Client: The target is a bacterial six-bladed beta-propeller, possibly one domain of it: MGQVFVADFYNHRIQVFTDEGDFLVEFGSQGSAPGEFERPTDMTVDSKGNIYVVDFGNNRIQKFAPFTSQTKNE

The starting antibody Fv, numbered sequentially along each chain, is: VH: EVKLVESGGGLVKPGGSLKLSCAASGFTISSVWMSWVRQTPEKRLEWVVSILSETSIYYLDSVKGRFTVSRDNARNILYLQMTSLRSEDTAMYFCARLGQLVPVGGDDKTVWGAGTSVTVSS VL: DVLMTQTPLSLPVSLGDQASISCRSSQTLLFLFDTNLLDWFLQKPGQSPKLLIYKASNRDSGVPDRFSGSGSGTDFTLKISRVEAEDLGVYYCFQSLRMKYTFGGGTKLEIK

Co-folded model of the target and the binder:
């Protein structure tokens, strides 16, 4: 747990902080291309560290896999 | 082919201004983190600025208020407007694609340009 | 800010030697469970930096397998099993976990 993900709905991005509130990194910008969001509402992290973002305004979920390069599409 | 080409460097007096350009090909700069990194004459690498969007821009403290990053998304060009230049700003300036967190199947590879030289001297 | 300390600053070798370069960060570079946002670059004279190793241990395409990266958290190592002339230059570690990205001070690999 040491990292907190915040869906920043109106700024079309996900921000990541330490559990002490220090900013780390962020990703996402407004749009419909891969890696872009339209009003993201939620996200979750699975036990392998895959990040799933609810890209509400684009009616999709996007998956980010920072651990390793994967060739599988979802 | 993914490629970054910088231009606009030169010799300028302290207090002067320069605008650097970075032409990107093989990917779209509007969707990814883009950065300027400089290398001092002592060969130290120093991150200067990163931009993902108009609301996601982060600067090295020593350049805040003097340097402005921007993009022309239609031309796929990243800019660095430098003002109030100081001798410590003397460096080779590299455009780079760094620090990506991309969707599965996307290209998160780090890419460096060839650099453009900036010399600030009396 | 994340401080990145490389040792040694200069590493003289004979061709064919093994070389080992250390990078220590002042804060953990571990993202989520097992992804360390630590890269290694090589800069040869007159060239821009080139990616060697990303996420601590993954070789970039075209990088010979004599290069290997290891470590996690705050302590990282780059090893070259048999140094060749094309490996000479300055090696930098780099962290991208925390925005204000930082580089190590560099390690110059040179012929003794």
């Amino acid at each position: 747990m040491g990292q907190v993900f915040v869906a920043d709905f109106y700024n079309h991005r996900i921000q990541v902080f330490t559990d002490e509130g220090d900013f780390l990194v962020e990703f996402g910008s407004q749009g419909s291309a891969p890696g872009e969001f339209e009003r993201p509402t939620d996200m979750t992290v699975d036990s392998k560290g895959n990040i799933y973002v609810v890209d509400f305004g684009n009616n999709r979920i996007q998956k980010f896999a920072p651990f390793t390069s994967q060739t599988k599409n979802e | 082919e993914v490629k970054l080409v910088e231009s606009g460097g030169g010799l300028v007096k302290p207090g002067g201004s320069l605008k650097l350009s970075c032409a990107a090909s093989g990917f779209t700069i509007s969707s990814v983190w883009m950065s300027w990194v400089r290398q001092t004459p002592e060969k130290r690498l120093e991150w200067v600025v990163s931009i993902l969007s108009e609301t996601s821009i982060y600067y090295l403290d020593s350049v805040k208020g003097r340097f402005t990053v921007s993009r022309d998304n239609a031309r796929n060009i990243l800019y660095l407007q430098m003002t109030s230049l100081r001798s410590e700003d003397t460096a080779m300036y590299f455009c780079a694609r760094l620090g990506q967190l991309v969707p599965v199947g996307g290209d998160d590879k780090t890419v460096w340009g060839a650099g453009t030289s900036v010399t600030v001297s009396s | 800010d994340v401080l990145m300390t490389q040792t040694p600053l200069s590493l003289p070798v004979s061709l064919g030697d093994q070389a080992s370069i250390s990078c220590r960060s002042s804060q953990t570079l571990l993202f989520l469970f097992d992804t360390n946002l630590l890269d290694w670059f090589l800069q040869k004279p007159g060239q821009s930096p080139k990616l060697l190793i990303y996420k601590a241990s993954n070789r970039d395409s075209g990088v010979p397998d004599r290069f290997s990266g290891s470590g996690s958290g705050t302590d990282f190592t780059l090893k070259i099993s048999r140094v060749e002339a094309e490996d000479l230059g300055v090696y930098y570690c780099f962290q991208s976990l925390r925005m204000k990205y930082t580089f190590g001070g560099g390690t110059k690999l040179e012929i003794k």

Consultant: Every structure and outcome here is a prediction, with no measured affinity behind it.

Client: The first design is heavy Y58H with light F33I. Y58 packs against target F23 and E26 and hydrogen-bonds to E26; F33 lies against target S47, K48 and G49. Is predicted binding worse than at the start?

Consultant: No, it's better, and this becomes the current lead. H58 keeps target F23 and the E26 bond, while I33 covers the same loop. Smaller side chains seem sufficient, but the contacts don't explain the gain.

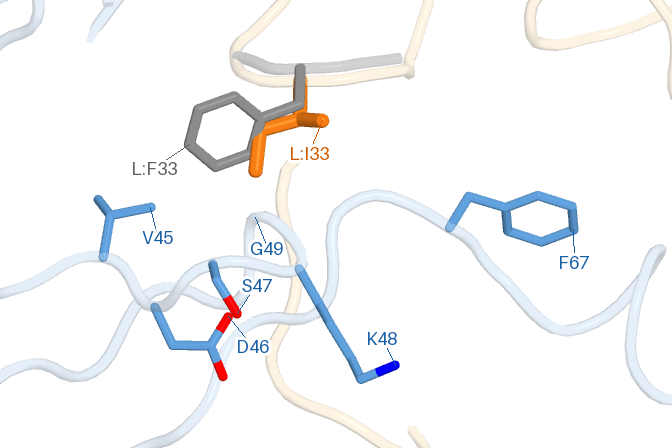
Light F33I beside target S47, K48 and G49, with the old side chain gray, the new one orange and target residues blue. Only one of the repeated predictions is pictured each time, with dashes for its possible hydrogen bonds; some don't hold up in repeat predictions, and the text doesn't count them.

Client: Heavy K109E and light L37F/N58D replace residues with no steady target contact. Is this a weaker or stronger partner?

Consultant: Weaker, the predictions suggest. F37 reaches target P66, E109 grazes target F67 and K72, and D58 stays out of contact. Heavy L101 loses target F64 and light L32 loses target I51, so the added ring may disturb nearby packing.

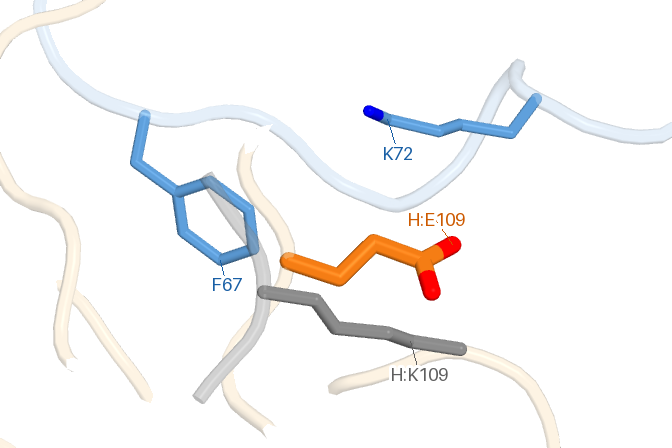
Heavy K109E with target F67 and K72.

Client: Heavy G99P and light N58D also change residues without steady contacts. Do they improve binding?

Consultant: No; predicted binding is neither better nor worse, so the lead stands. Neither new residue engages the target, which may be why both are tolerated.

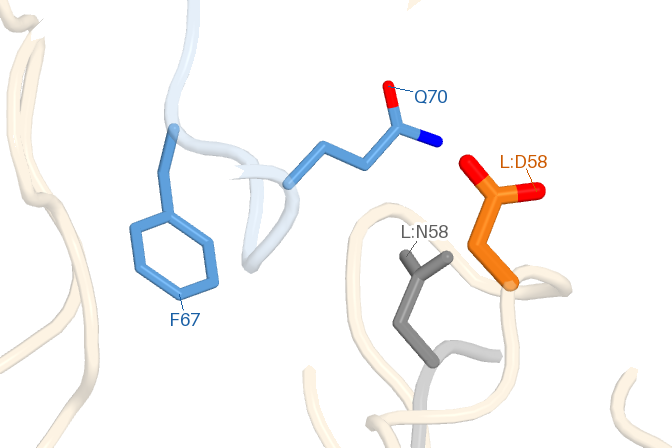
Light N58D with target F67 and Q70.

Client: Heavy L101 packs on target F27 and F64; light K55 touches target F67 and bonds to the P66 backbone. Is heavy L101I with light K55R a neutral change?

Consultant: No, it's predicted to be beneficial, and both swaps join the lead. I101 keeps both aromatic partners, and R55 bonds to the target's F67 backbone. Heavy Q100 and V102 gain backbone hydrogen bonds with target F67 and A65. Isoleucine favors an extended backbone and may encourage that pairing, though R55 could contribute too.

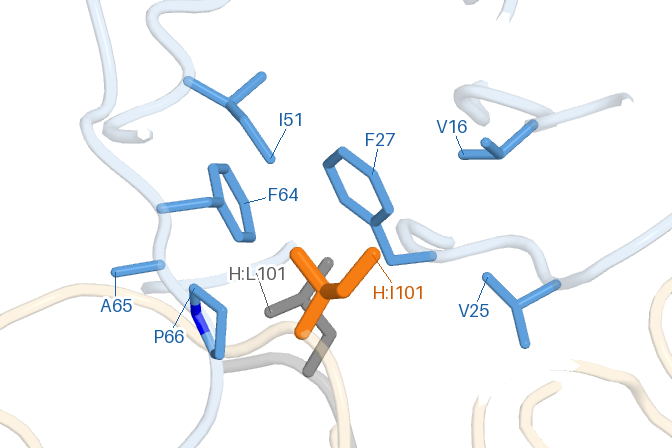
Heavy L101I among target F27, I51 and F64.

Client: Take heavy S31N/G105S with light F31R. S31 touches target E36, G105 has no steady partner, and F31 nestles among target Q3, F5, I51 and P66. Summarise the binding consequence.

Consultant: Greatly reduced binding, as modelled. N31 hydrogen-bonds to target E36, and S105 makes only glancing contact. R31 leaves the hydrophobic patch for salt bridges with target D19 and E20, which probably cannot repay the loss of the ring's packing.

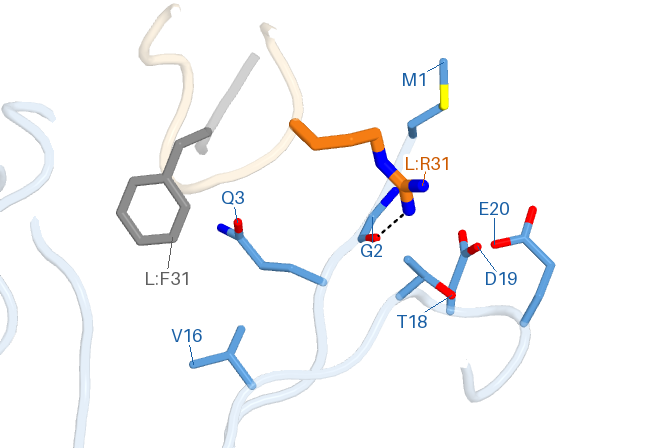
Light F31R with target D19 and E20.

Client: Next is heavy V104S/K109R with light R98K. V104 packs on target K63, F64 and A65, K109 pairs with the target's Q70 backbone and touches T71, and R98 rests on target L24. Is it worse than the current lead?

Consultant: Yes, predicted worse. S104 bonds to the target's K63 backbone but gives up valine's packing, R109 disengages, and K98 keeps target L24. Heavy Q100 and V102 lose their backbone bonds, so a nonpolar side chain at 104 may help seat this loop.

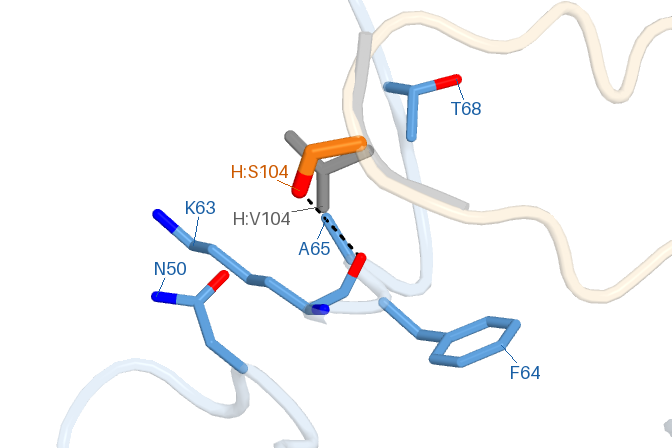
Heavy V104S beside target K63, F64 and A65.

Client: What about heavy I101M with light F31L/Y101R? I101 meets target F27 and F64, F31 fills its hydrophobic patch, and Y101 just brushes target V25. Weaker or stronger?

Consultant: Much weaker, the model indicates. M101 keeps both aromatics, but L31 retains only target Q3, R101 has no steady partner, and the heavy Q100 and V102 backbone bonds go. Leucine may be a poor substitute for the broad phenyl ring, though the swaps can't be separated.

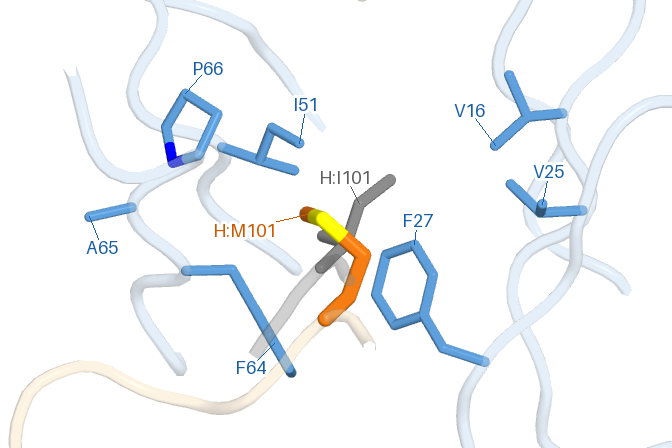
Heavy I101M among target F27, I51 and F64.

Client: Heavy S31 touches target E36, heavy Q100 pairs with the target's F67 backbone, and light R98 lies on target L24. Is heavy S31R/Q100P with light R98Y an improvement?

Consultant: No, a large predicted regression. R31 forms a salt bridge with target E36 and Y98 keeps target L24, but the antibody shifts and heavy I101 loses target F27 and F64. P100 merely leans on target F67. Proline has no backbone NH to donate, so it plausibly disrupts the pairing.

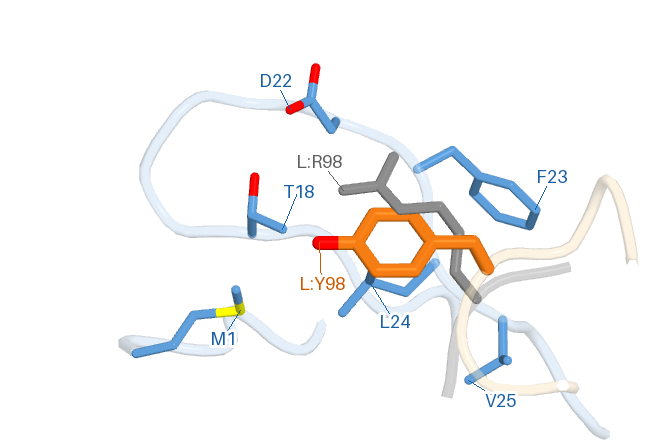
Light R98Y near target D22, F23 and L24.

Client: Heavy L52 packs on target F27 and G28, and heavy K109 meets target Q70 and T71. Is heavy L52W/K109R neutral?

Consultant: No, it's predicted to be very detrimental. W52 bonds to target G28 and S29 and reaches G35, but leaves F27. R109 only skims the target's tail, where heavy D107 and D108 also lose contacts. Either loss could outweigh the new bonds.

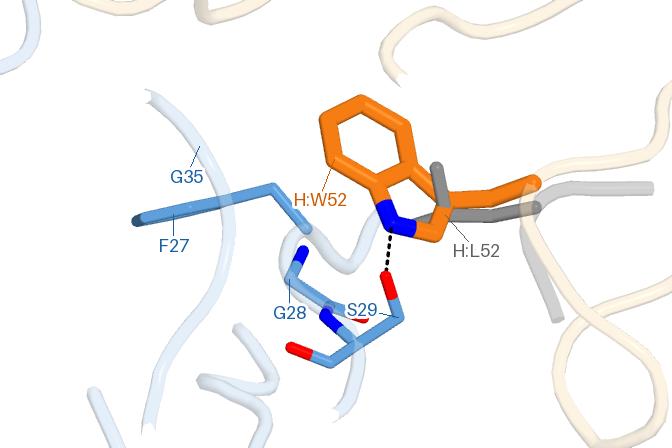
Heavy L52W with target F27, G28, S29 and G35.

Client: Heavy L52N/K109E replaces those same residues, with the same starting contacts. What is the consequence?

Consultant: Reduced binding is predicted. N52 bonds to the target's G28 backbone but loses leucine's packing, and E109 has no steady contact. Packing on target F27 may matter more than an extra hydrogen bond, although position 109 changes in both designs.

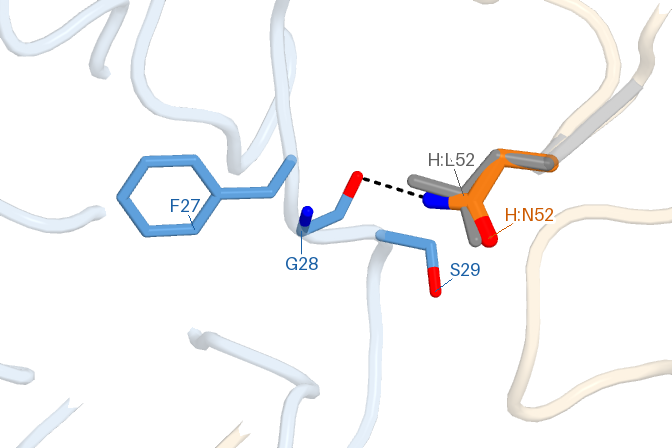
Heavy L52N beside target F27, G28 and S29.

Client: In heavy G99P/G106E/D108Y, G99 grazes target F67 and G106 grazes target Q70 and K72. D108 packs on target F67 and T68 and hydrogen-bonds along T68, S69 and Q70. Is it worse than the current lead?

Consultant: No, it's predicted better, and all three swaps are carried forward. P99 and Y108 pack on target F67, and E106 on target P34. The aspartate's bonds vanish, while light R55 gains one to target T68. Enclosing F67 may be worth more than that polar network, and replacing glycines may stiffen the loop. G99P appeared earlier in a neutral design, so it may need these companions.

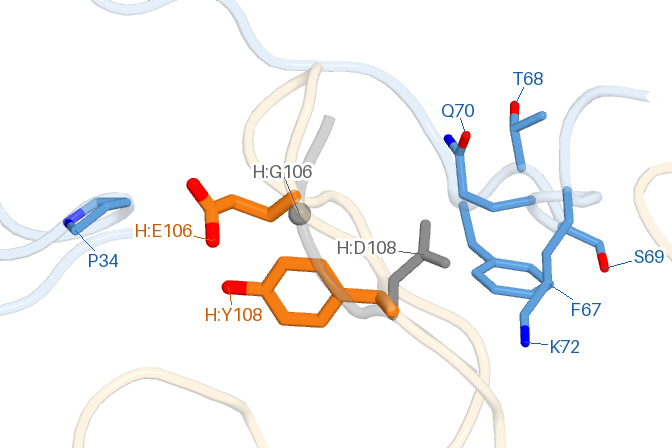
Heavy D108Y and G106E with target P34, F67, T68 and Q70.

Client: Light F31 packs on target F5, I51 and P66. Light Y54, in the framework, lies along target F67, T68 and S69 and bonds to the S69 backbone. Is light F31A/Y54G weaker or stronger?

Consultant: Far weaker, by prediction. A31 hardly reaches target Q3, and G54 hardly reaches target S69. Removing both rings probably leaves two surfaces uncovered, with each one's share of the loss unknown.

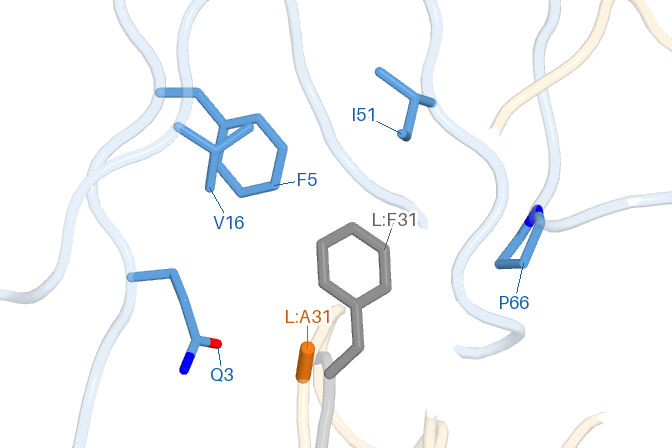
Light F31A with target F5, I51 and P66.

Client: Heavy S31 bonds to target E36, and light L97 and R98 both pack on target L24. Does heavy S31N with light L97F/R98G improve binding?

Consultant: No, it's a predicted regression. N31 keeps target E36 and adds a bond to the P34 backbone. F97 still meets target L24, while G98 scarcely does. Glycine may loosen this light loop, but the contacts give no clear explanation.

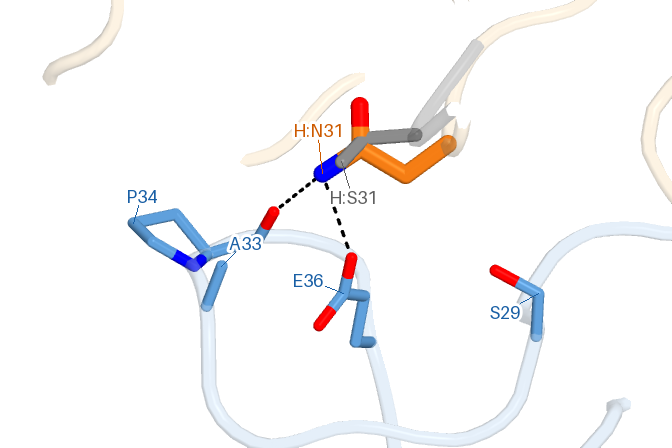
Heavy S31N near target P34 and E36.

Client: Consider heavy L52R/I101M with light F31L. L52 covers target F27 and G28, I101 meets target F27, I51 and F64, and F31 meets target F5, I51 and P66. Is that neutral?

Consultant: No, the model finds it detrimental. R52 bonds to target S29 and G35 but leaves F27, M101 trades target F64 for P66, and L31 touches only target Q3. Polar contacts again seem poor compensation for lost hydrophobic packing.

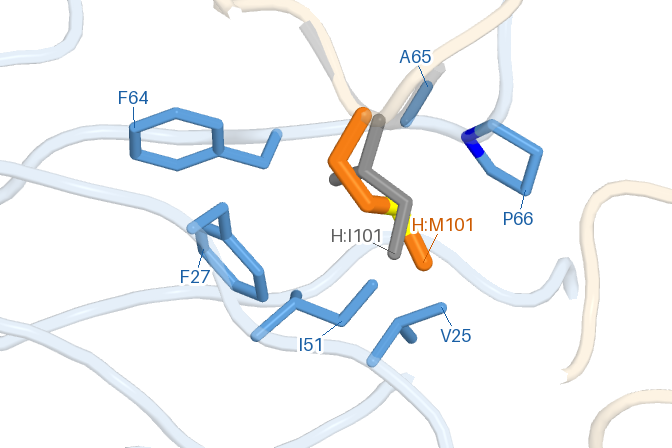
Heavy I101M with target F27, I51, F64 and P66.

Client: Heavy I101P with light R98Y alters the residue on target F27, I51 and F64 and the one on target L24. How does binding fare?

Consultant: It's sharply reduced in the prediction. P101 keeps target F27 and F64 but exchanges I51 for F67, and Y98 stays on target L24. Heavy Q100 loses its backbone bond, and heavy V104 loses target F64 and A65. Proline probably distorts the loop, though R98Y appears in both designs with a proline at 100 or 101 and may share the blame.

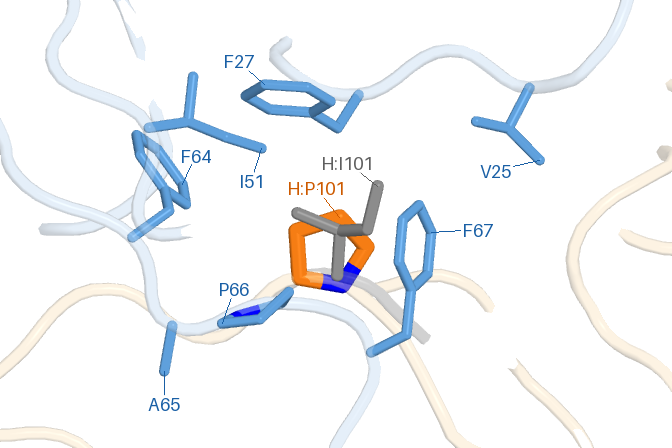
Heavy I101P with target F27, F64 and F67.

Client: Heavy S30 only skirts target S29 and E36, while light R98 rests on target L24. Is heavy S30P with light R98S worse than the current lead?

Consultant: No, they're predicted to be comparable, and the lead stays. P30 has no steady contact, and S98 only brushes target L24 and V25. Heavy T55 and S56 lose hydrogen bonds, while light M99 gains packing on target F23 and V25, perhaps compensating. Arginine at light 98 seems dispensable.

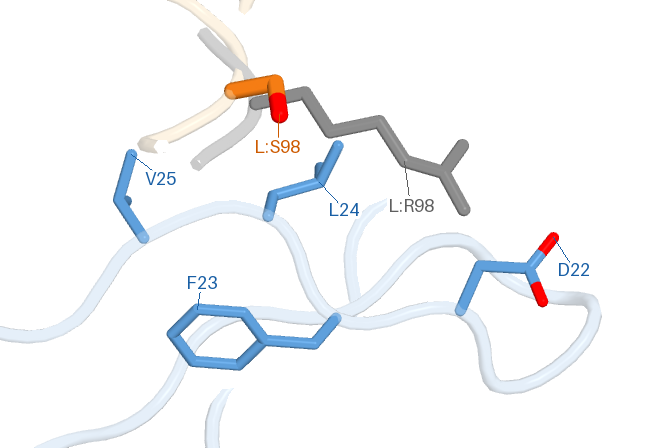
Light R98S near target L24 and V25.

Client: Heavy D107 touches target Q70. Light L32 packs on target F5, V45 and G49 and bonds through its backbone to Q3. Is heavy D107Y with light L32F weaker or stronger?

Consultant: Weaker, according to the model. Y107 still meets target Q70. F32 keeps the bond to target Q3 and the V45 contact but loses F5 and G49, suggesting that a ring fits this recess less well than leucine.

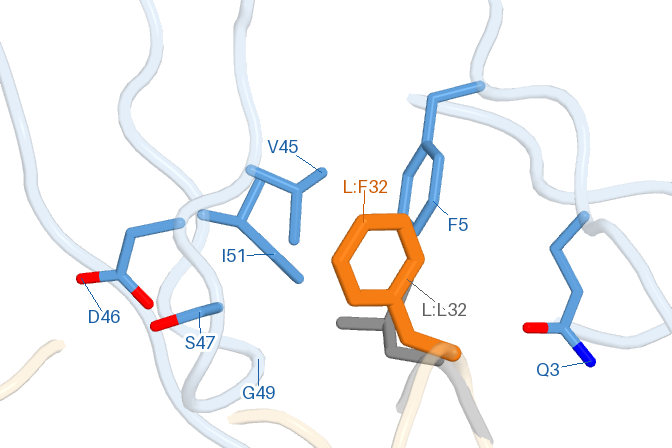
Light L32F with target Q3, F5, V45 and G49.

Client: Which design comes out best overall?

Consultant: The one carrying heavy Y58H/G99P/L101I/G106E/D108Y and light F33I/K55R. It is predicted to bind far better than the start, with a confidently modelled interface: VH: EVKLVESGGGLVKPGGSLKLSCAASGFTISSVWMSWVRQTPEKRLEWVVSILSETSIHYLDSVKGRFTVSRDNARNILYLQMTSLRSEDTAMYFCARLPQIVPVGEDYKTVWGAGTSVTVSS VL: DVLMTQTPLSLPVSLGDQASISCRSSQTLLFLIDTNLLDWFLQKPGQSPKLLIYRASNRDSGVPDRFSGSGSGTDFTLKISRVEAEDLGVYYCFQSLRMKYTFGGGTKLEIK

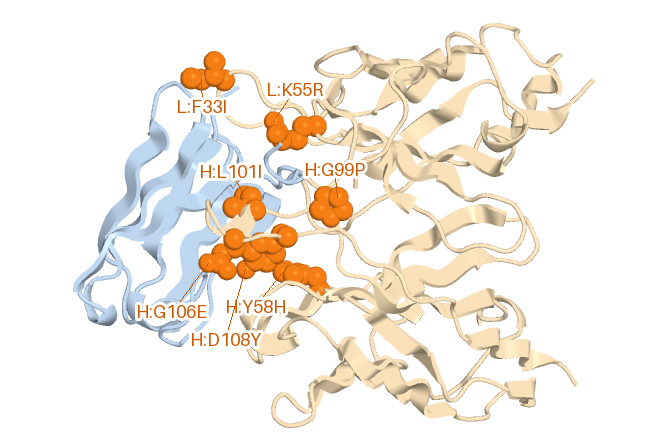
The final complex, with the target pale blue, the binder pale orange and side chains that differ from the start as orange spheres.

Client: What does this target want from a binder?

Consultant: The predictions favor shaped hydrophobic packing supported by backbone pairing. Light F31 puts a ring on target F5, I51 and P66, with the aliphatic light L32 alongside. Heavy I101 and V104 supply branched nonpolar side chains around target F64, and heavy L52 covers target F27. Heavy 100, 102 and 104 pair with the backbone of target F67, A65 and K63, while heavy P99, heavy Y108 and light Y54 surround F67. Polar partners suit target E26, met by heavy W33, S56 and H58, and target T68, met by light R55.

Most swaps come in groups, so individual blame is uncertain. Still, the predictions argue against proline at heavy 100 or 101, losing the ring at light 31, enlarging light 32, and trading the packing at heavy 52 or 104 for hydrogen bonds.